Biochemist: The target is a YCII-related domain-containing protein from Actinomycetes: MAKYVLLKHYRGAPAGVNDVPMEQWSERDVADHLQYMEDFAERLRESGEFVDSLALSDRGTFVRYDGVGRPPLTDSAALDAKDLVAGWMIIDVADHDRALELAAELSAEPGKDGEPIHEWLELRPVLG

The starting binder is a nanobody, numbered sequentially rather than by an antibody scheme: QWQLVESGGGLVQAGGSLRLSCTASGFTISKFDLGWYRQTAGNEREWVALIESSGITTYADSVKGRFTISRDNAKNTVYLQMNSLKPEDTAVYYCTAERAVAGFDVLEFWGQGTPVTVSS

Modelled complex:
Amino acid sequence: MAKYVLLKHYRGAPAGVNDVPMEQWSERDVADHLQYMEDFAERLRESGEFVDSLALSDRGTFVRYDGVGRPPLTDSAALDAKDLVAGWMIIDVADHDRALELAAELSAEPGKDGEPIHEWLELRPVLG
Amino acid sequence: QWQLVESGGGLVQAGGSLRLSCTASGFTISKFDLGWYRQTAGNEREWVALIESSGITTYADSVKGRFTISRDNAKNTVYLQMNSLKPEDTAVYYCTAERAVAGFDVLEFWGQGTPVTVSS
Repeated sequence: MAKYVLLKHYRGAPAGVNDVPMEQWSERDVADHLQYMEDFAERLRESGEFVDSLALSDRGTFVRYDGVGRPPLTDSAALDAKDLVAGWMIIDVADHDRALELAAELSAEPGKDGEPIHEWLELRPVLG
Repeated sequence: QWQLVESGGGLVQAGGSLRLSCTASGFTISKFDLGWYRQTAGNEREWVALIESSGITTYADSVKGRFTISRDNAKNTVYLQMNSLKPEDTAVYYCTAERAVAGFDVLEFWGQGTPVTVSS
């Protein structure tokens, strides 16, 4: 068994296929997308492969220690970086091939007119 | 069709006030975090203010004490009250709506923007 993190990025690599902004999706398209995501997570819970997940705001704050008795230094401007994480899911799977299968299934999430989005996802092994 | 539409932009003199509105259609804002960004020519969009679905507000340092974000869920609208305006506040202002879905995915909408010009 091995743990991996599936990462979505706010500014990830464009898919080049079915790259239709969500504003152009019908209410049914959005509902189908949401149902797919919930069903995916539930199947992984049932198989014991789901560990945890969170969606993250694009409004983070970088913080730095500034010395004894000083308030921390903060900076929000660096949040425009290309690799800004939008969400993560930790999975616990038999091997790397299984992790690739799950990542591909998630990347096939439906978008406009129910067509797969082909979203790029980053799969990163957990150090241990 | 899911949309966010900003209004209330325009020309105002330095020291003046302006109130931006952003109304959602096709969805209800109650479960969304709502925000305002602004963009000047030749620069990337800059975060301005956020109001969470819980009502908690946060602001960029450059606008603290001058700008106030608020929401009216019954009118499906988010507001940005801008006081003590400065020429450097000149920008196109965009509203956003964002929520987590299935604990992993992010549902995010952007408005088309409303221009604000602050003359000195």

Where do they meet?

Structural biologist: The binder's CDR3 lies against target strands bearing K8, S53 and M89, and a helix bearing H33 and M37. Its framework and CDR2 reach the target loop containing D58 and R59. All structures and binding outcomes here are predictions, without experimental support.

Biochemist: Binder E108, in CDR3, sits near the like charge of target D58. What's the likely effect of E108->D?

Structural biologist: Likely no real change. The shorter side chain keeps its charge and only grazes target M22 and E23. E108 stays.

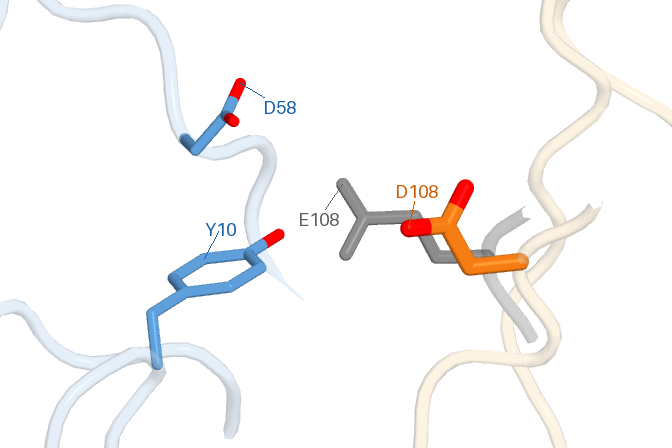
E108->D, with the old side chain gray, the new one orange, and target Y10 and D58 blue. Only one of the repeated predictions is pictured each time, with dashes for its possible hydrogen bonds; the text counts only contacts that most of the models share.

Biochemist: Binder I56, in CDR2, has no consistent target contact. Does I56->N make the association less stable?

Structural biologist: No, predicted stability is about the same. Asparagine finds no lasting partner either, and the start remains the running best.

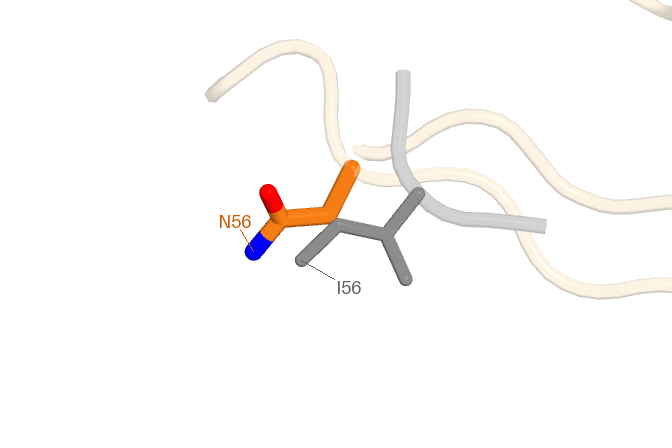
I56->N, with no target residue near enough to draw.

Biochemist: In CDR3, binder G103 hydrogen-bonds through its backbone to target S53, L54 and A55. Does G103->S reduce binding?

Structural biologist: No, it increases predicted binding. Serine bonds to target S53 and keeps the backbone pairing with A55. A small polar side chain probably suits this strand edge. This variant becomes the running best.

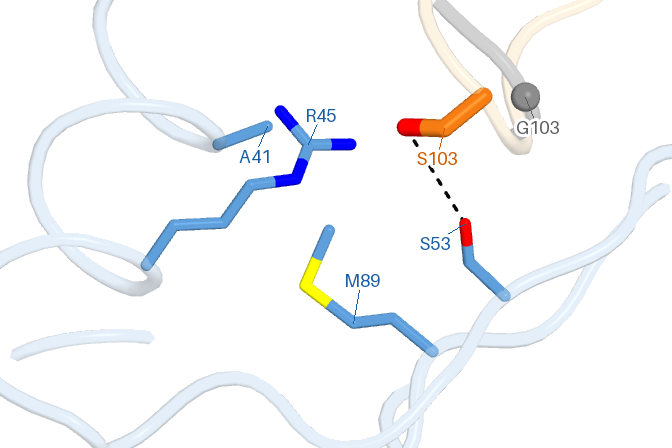
G103->S beside target A41, R45, S53 and M89.

Biochemist: Given those bonds from serine to target S53 and A55, does S103->M leave binding intact?

Structural biologist: No, it is predicted to impair binding. Methionine nestles against target M37, F40, A41 and M89, but both bonds go, as does the one from binder Y37 to target D58. Hydrophobic packing apparently cannot replace them, so S103 stays.

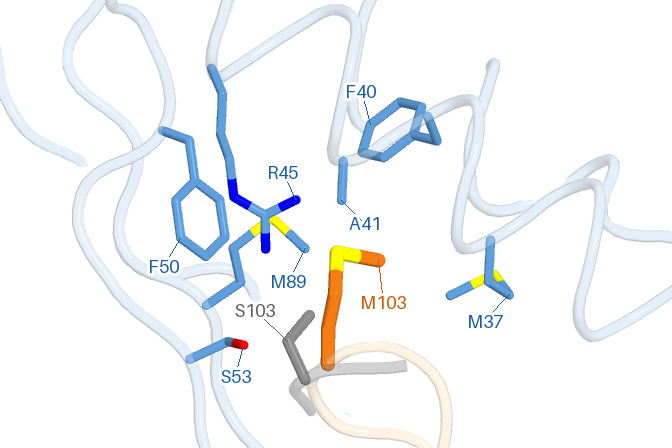
S103->M among target M37, F40, A41, S53 and M89.

Biochemist: Binder E108 now touches target Y10 and is still near D58. How does E108->F change affinity?

Structural biologist: The prediction leaves it unchanged. The ring rests against target Y10 and D58, removing a like-charge pairing without evident benefit. The position seems tolerant, and E108 is kept.

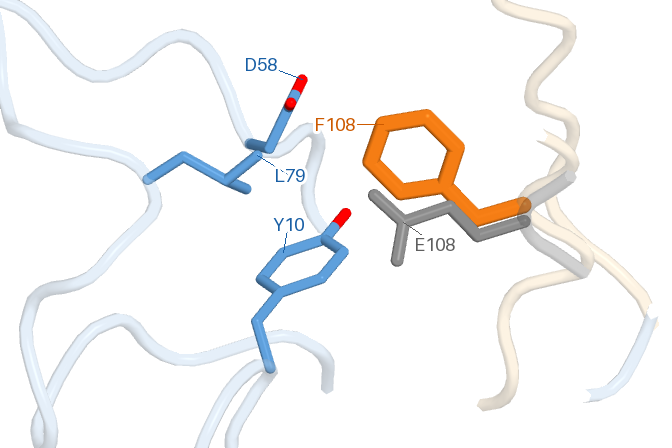
E108->F with target Y10, D58 and L79.

Biochemist: Binder F104, in CDR3, sits among target K8, M37, S53, G87, W88, M89 and L106. What's the likely effect of F104->Y?

Structural biologist: A predicted gain in binding. The ring still meets target M37, S53, M89 and L106, and tyrosine adds a hydrogen bond to the M37 backbone. Its hydroxyl plausibly anchors the ring in this largely hydrophobic pocket. Y104 joins S103 in the running best.

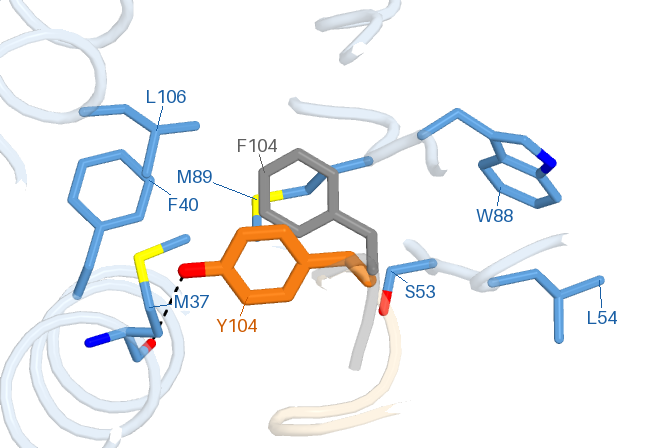
F104->Y among target M37, S53, W88, M89 and L106.

Biochemist: Nearby, binder A102 lies against target M37 and E38. Does A102->R make the association less stable?

Structural biologist: Yes, the modelled association becomes far less stable. No reliable bound arrangement emerges, so there are no contacts to interpret. Arginine may be too bulky against the helix, despite the acid nearby. A102 stays.

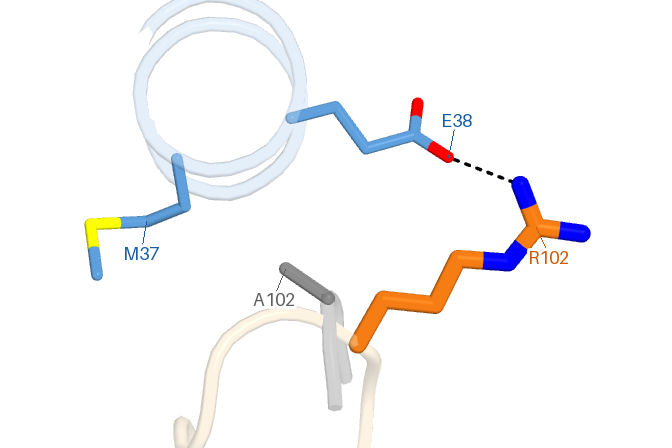
A102->R beside target M37 and E38.

Biochemist: Binder D105, also in CDR3, forms a salt bridge with target K8, hydrogen-bonds to H33, touches M37 and lies near acidic E109. Does D105->E reduce binding?

Structural biologist: Yes, predicted binding falls sharply, and the binder cannot be placed with confidence. Since the charge is unchanged, the extra methylene probably spoils a closely spaced polar network. D105 is retained.

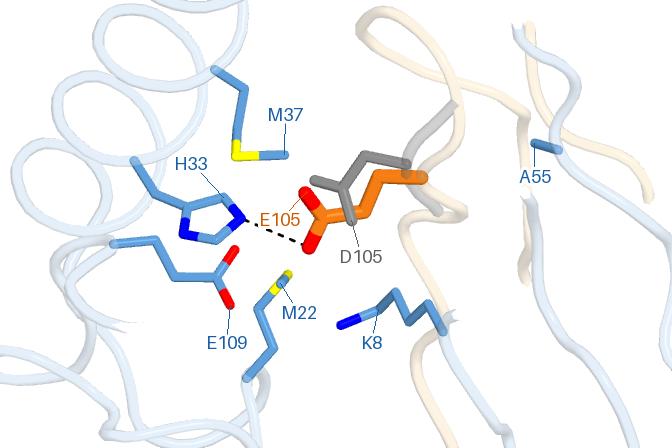
D105->E with target K8, H33, M37 and E109.

Biochemist: Early in CDR3, binder E98 touches and hydrogen-bonds to target Y10, close to acidic D58. Does E98->L leave binding intact?

Structural biologist: Yes, and it improves predicted binding. Leucine fits against target Y10 and D58. Binder Q1 gains a bond to the backbone of target Q24, and binder E108 no longer sits close to target D58. Trading charge repulsion for packing probably outweighs the lost hydrogen bond. L98 enters the running best.

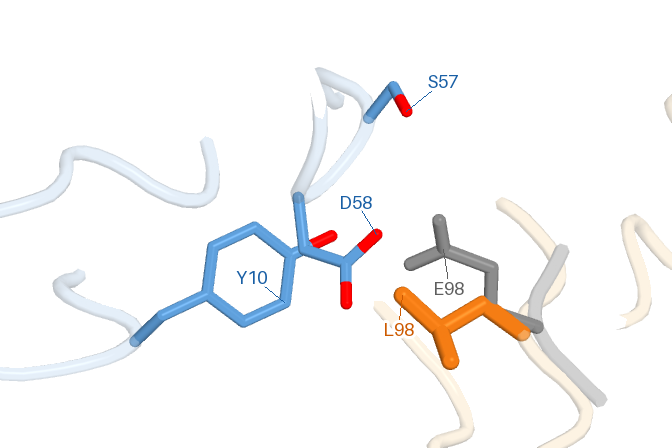
E98->L beside target Y10, S57 and D58.

Biochemist: Binder S103 now bonds to target S53 and pairs with the backbone of L54 and A55. How does S103->D change affinity?

Structural biologist: Expected affinity is about the same. Aspartate bonds to all three through its backbone, which may be why it is tolerated. Binder Q1 loses its bond to target Q24, and binder L107 its contact with target V30. S103 stays.

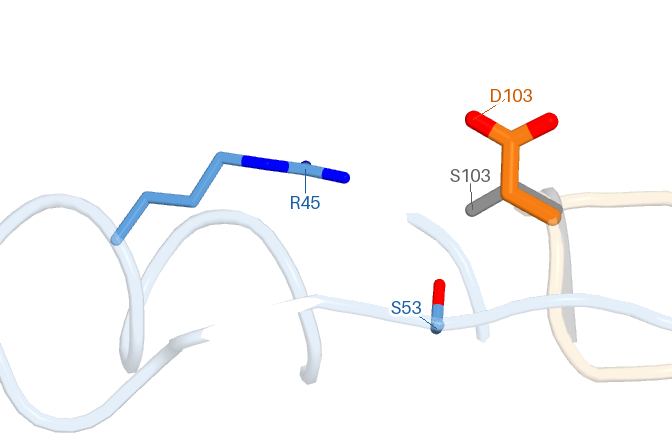
S103->D with target R45 and S53.

Biochemist: Binder D33, in CDR1, makes no persistent contact with the target. What's the likely effect of D33->P?

Structural biologist: A large loss in predicted binding. Proline has no regular partner either, yet binder Q1, W2 and F109 lose contacts with target Q24, E27 and E23, respectively. Local contacts don't explain this, though proline's constrained backbone and missing amide hydrogen may distort the nanobody. D33 is kept.

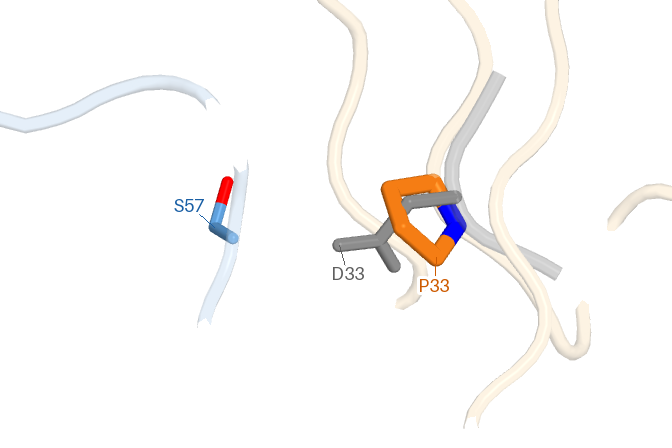
D33->P with target S57.

Biochemist: Binder Y104 bonds to the backbone of target M37 and packs among M37, S53, M89 and L106. Does Y104->T make the association less stable?

Structural biologist: Yes, it is predicted to be less stable. Threonine touches target K8, G87, W88 and M89 and bonds to the L54 and W88 backbones. Meanwhile, binder S103 trades its strand pairing for contacts with target M37. The loop seems to rearrange without making up for the missing ring, so Y104 stays.

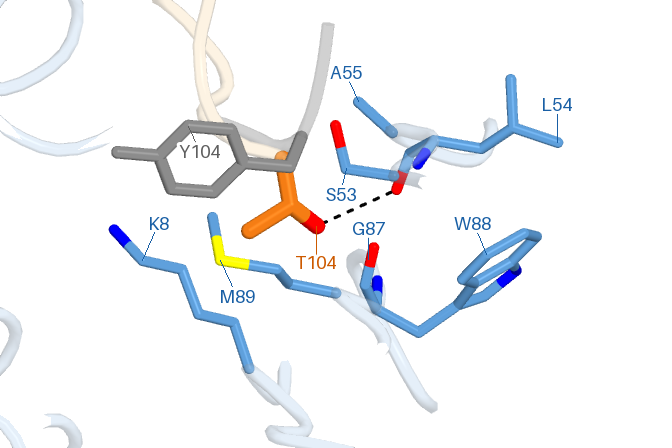
Y104->T among target K8, L54, G87, W88 and M89.

Biochemist: Take the same tyrosine, in its pocket by target M37. Does Y104->V reduce binding?

Structural biologist: Yes, it greatly reduces computed binding. Valine also touches target K8, G87, W88 and M89, but lacks threonine's hydrogen bonds, perhaps explaining the steeper fall. Binder Q1, L98 and A102 lose contacts, and binder E108 again approaches target D58. The running best stands.

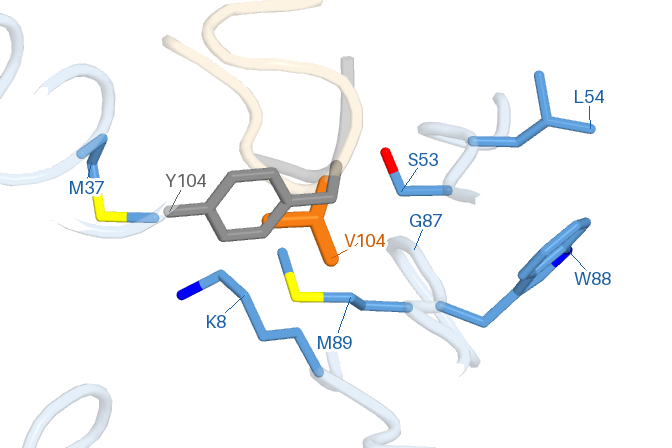
Y104->V among target K8, M37, G87, W88 and M89.

Biochemist: Back at binder S103, bonded along target S53, L54 and A55, does S103->V leave binding intact?

Structural biologist: No, modelled binding is impaired. Valine contacts target A41 and M89 and makes a backbone bond to S53, but the strand pairing disappears, and binder Y104 loses its bond to target M37. As with methionine, a hydrophobic side chain may draw the loop off the strand. Serine remains.

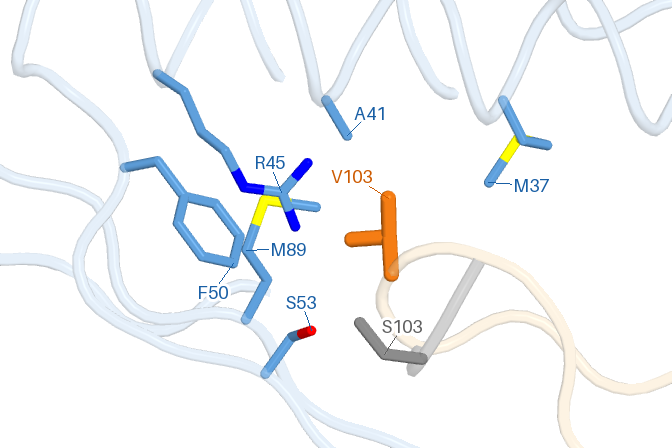
S103->V beside target M37, A41, S53 and M89.

Biochemist: Binder D105 has its salt bridge to target K8 and hydrogen bond to H33. How does D105->N change affinity?

Structural biologist: It lowers predicted affinity. Asparagine keeps the bond to target H33 and the packing against K8 and M37, but loses the salt bridge. Together with the glutamate variant, that suggests both charge and length matter. D105 stays.

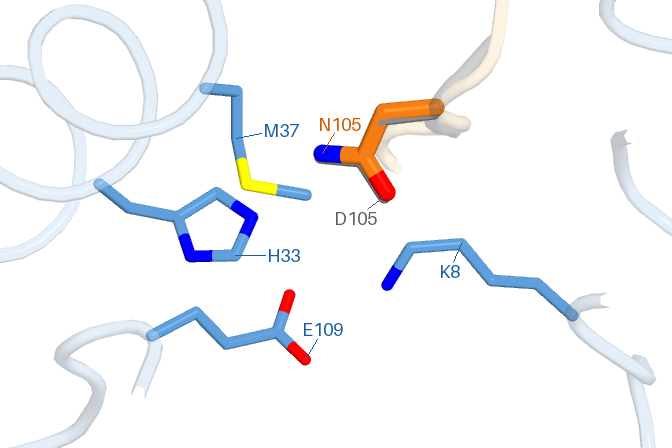
D105->N with target K8, H33, M37 and E109.

Biochemist: Binder A102 still rests on target M37 and E38. What's the likely effect of A102->K?

Structural biologist: A loss in binding is expected. Lysine only brushes target S53 and forms no salt bridge with E38. Binder S103 loses its strand pairing, and binder Y104 its bond to target M37. Like arginine, it probably doesn't fit, so alanine is retained.

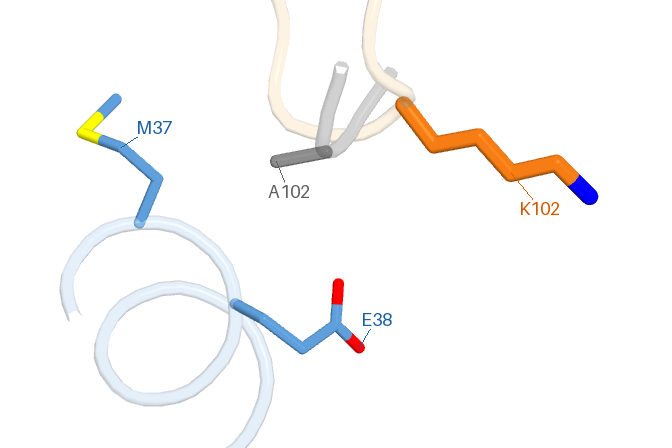
A102->K beside target M37 and E38.

Biochemist: Which variant is best overall?

Structural biologist: The one combining G103->S, F104->Y and E98->L. Its predicted binding is far better than the start's, with moderate confidence in the modelled interface. Its sequence is: QWQLVESGGGLVQAGGSLRLSCTASGFTISKFDLGWYRQTAGNEREWVALIESSGITTYADSVKGRFTISRDNAKNTVYLQMNSLKPEDTAVYYCTALRAVASYDVLEFWGQGTPVTVSS

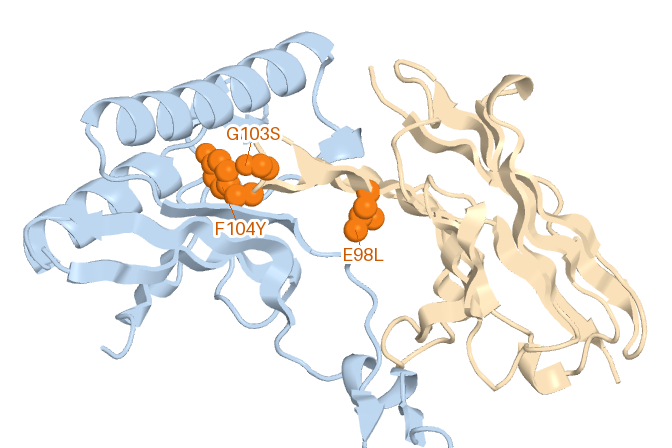
The whole final complex, with the target pale blue, the binder pale orange, and side chains that differ from the start as orange spheres.

Biochemist: So what does this target want from a binder?

Structural biologist: The predictions favor a CDR3 whose backbone pairs with target L54 and A55, with binder positions 102 to 105 carrying the core of the interface. They prefer a small alanine at 102 against the helix, and serine at 103, where aspartate is also tolerated. At 104 they favor tyrosine, which fills the pocket and bonds to the backbone of target M37. At 105 they favor aspartate, facing target K8 and H33. Beside target Y10 and D58, leucine does better than glutamate at binder 98, while binder 56 and 108 accept the replacements tried.

In the binder, the predictions argue against long cationic side chains at 102, hydrophobic ones at 103, small branched ones at 104, a longer or neutral one at 105, and proline at 33.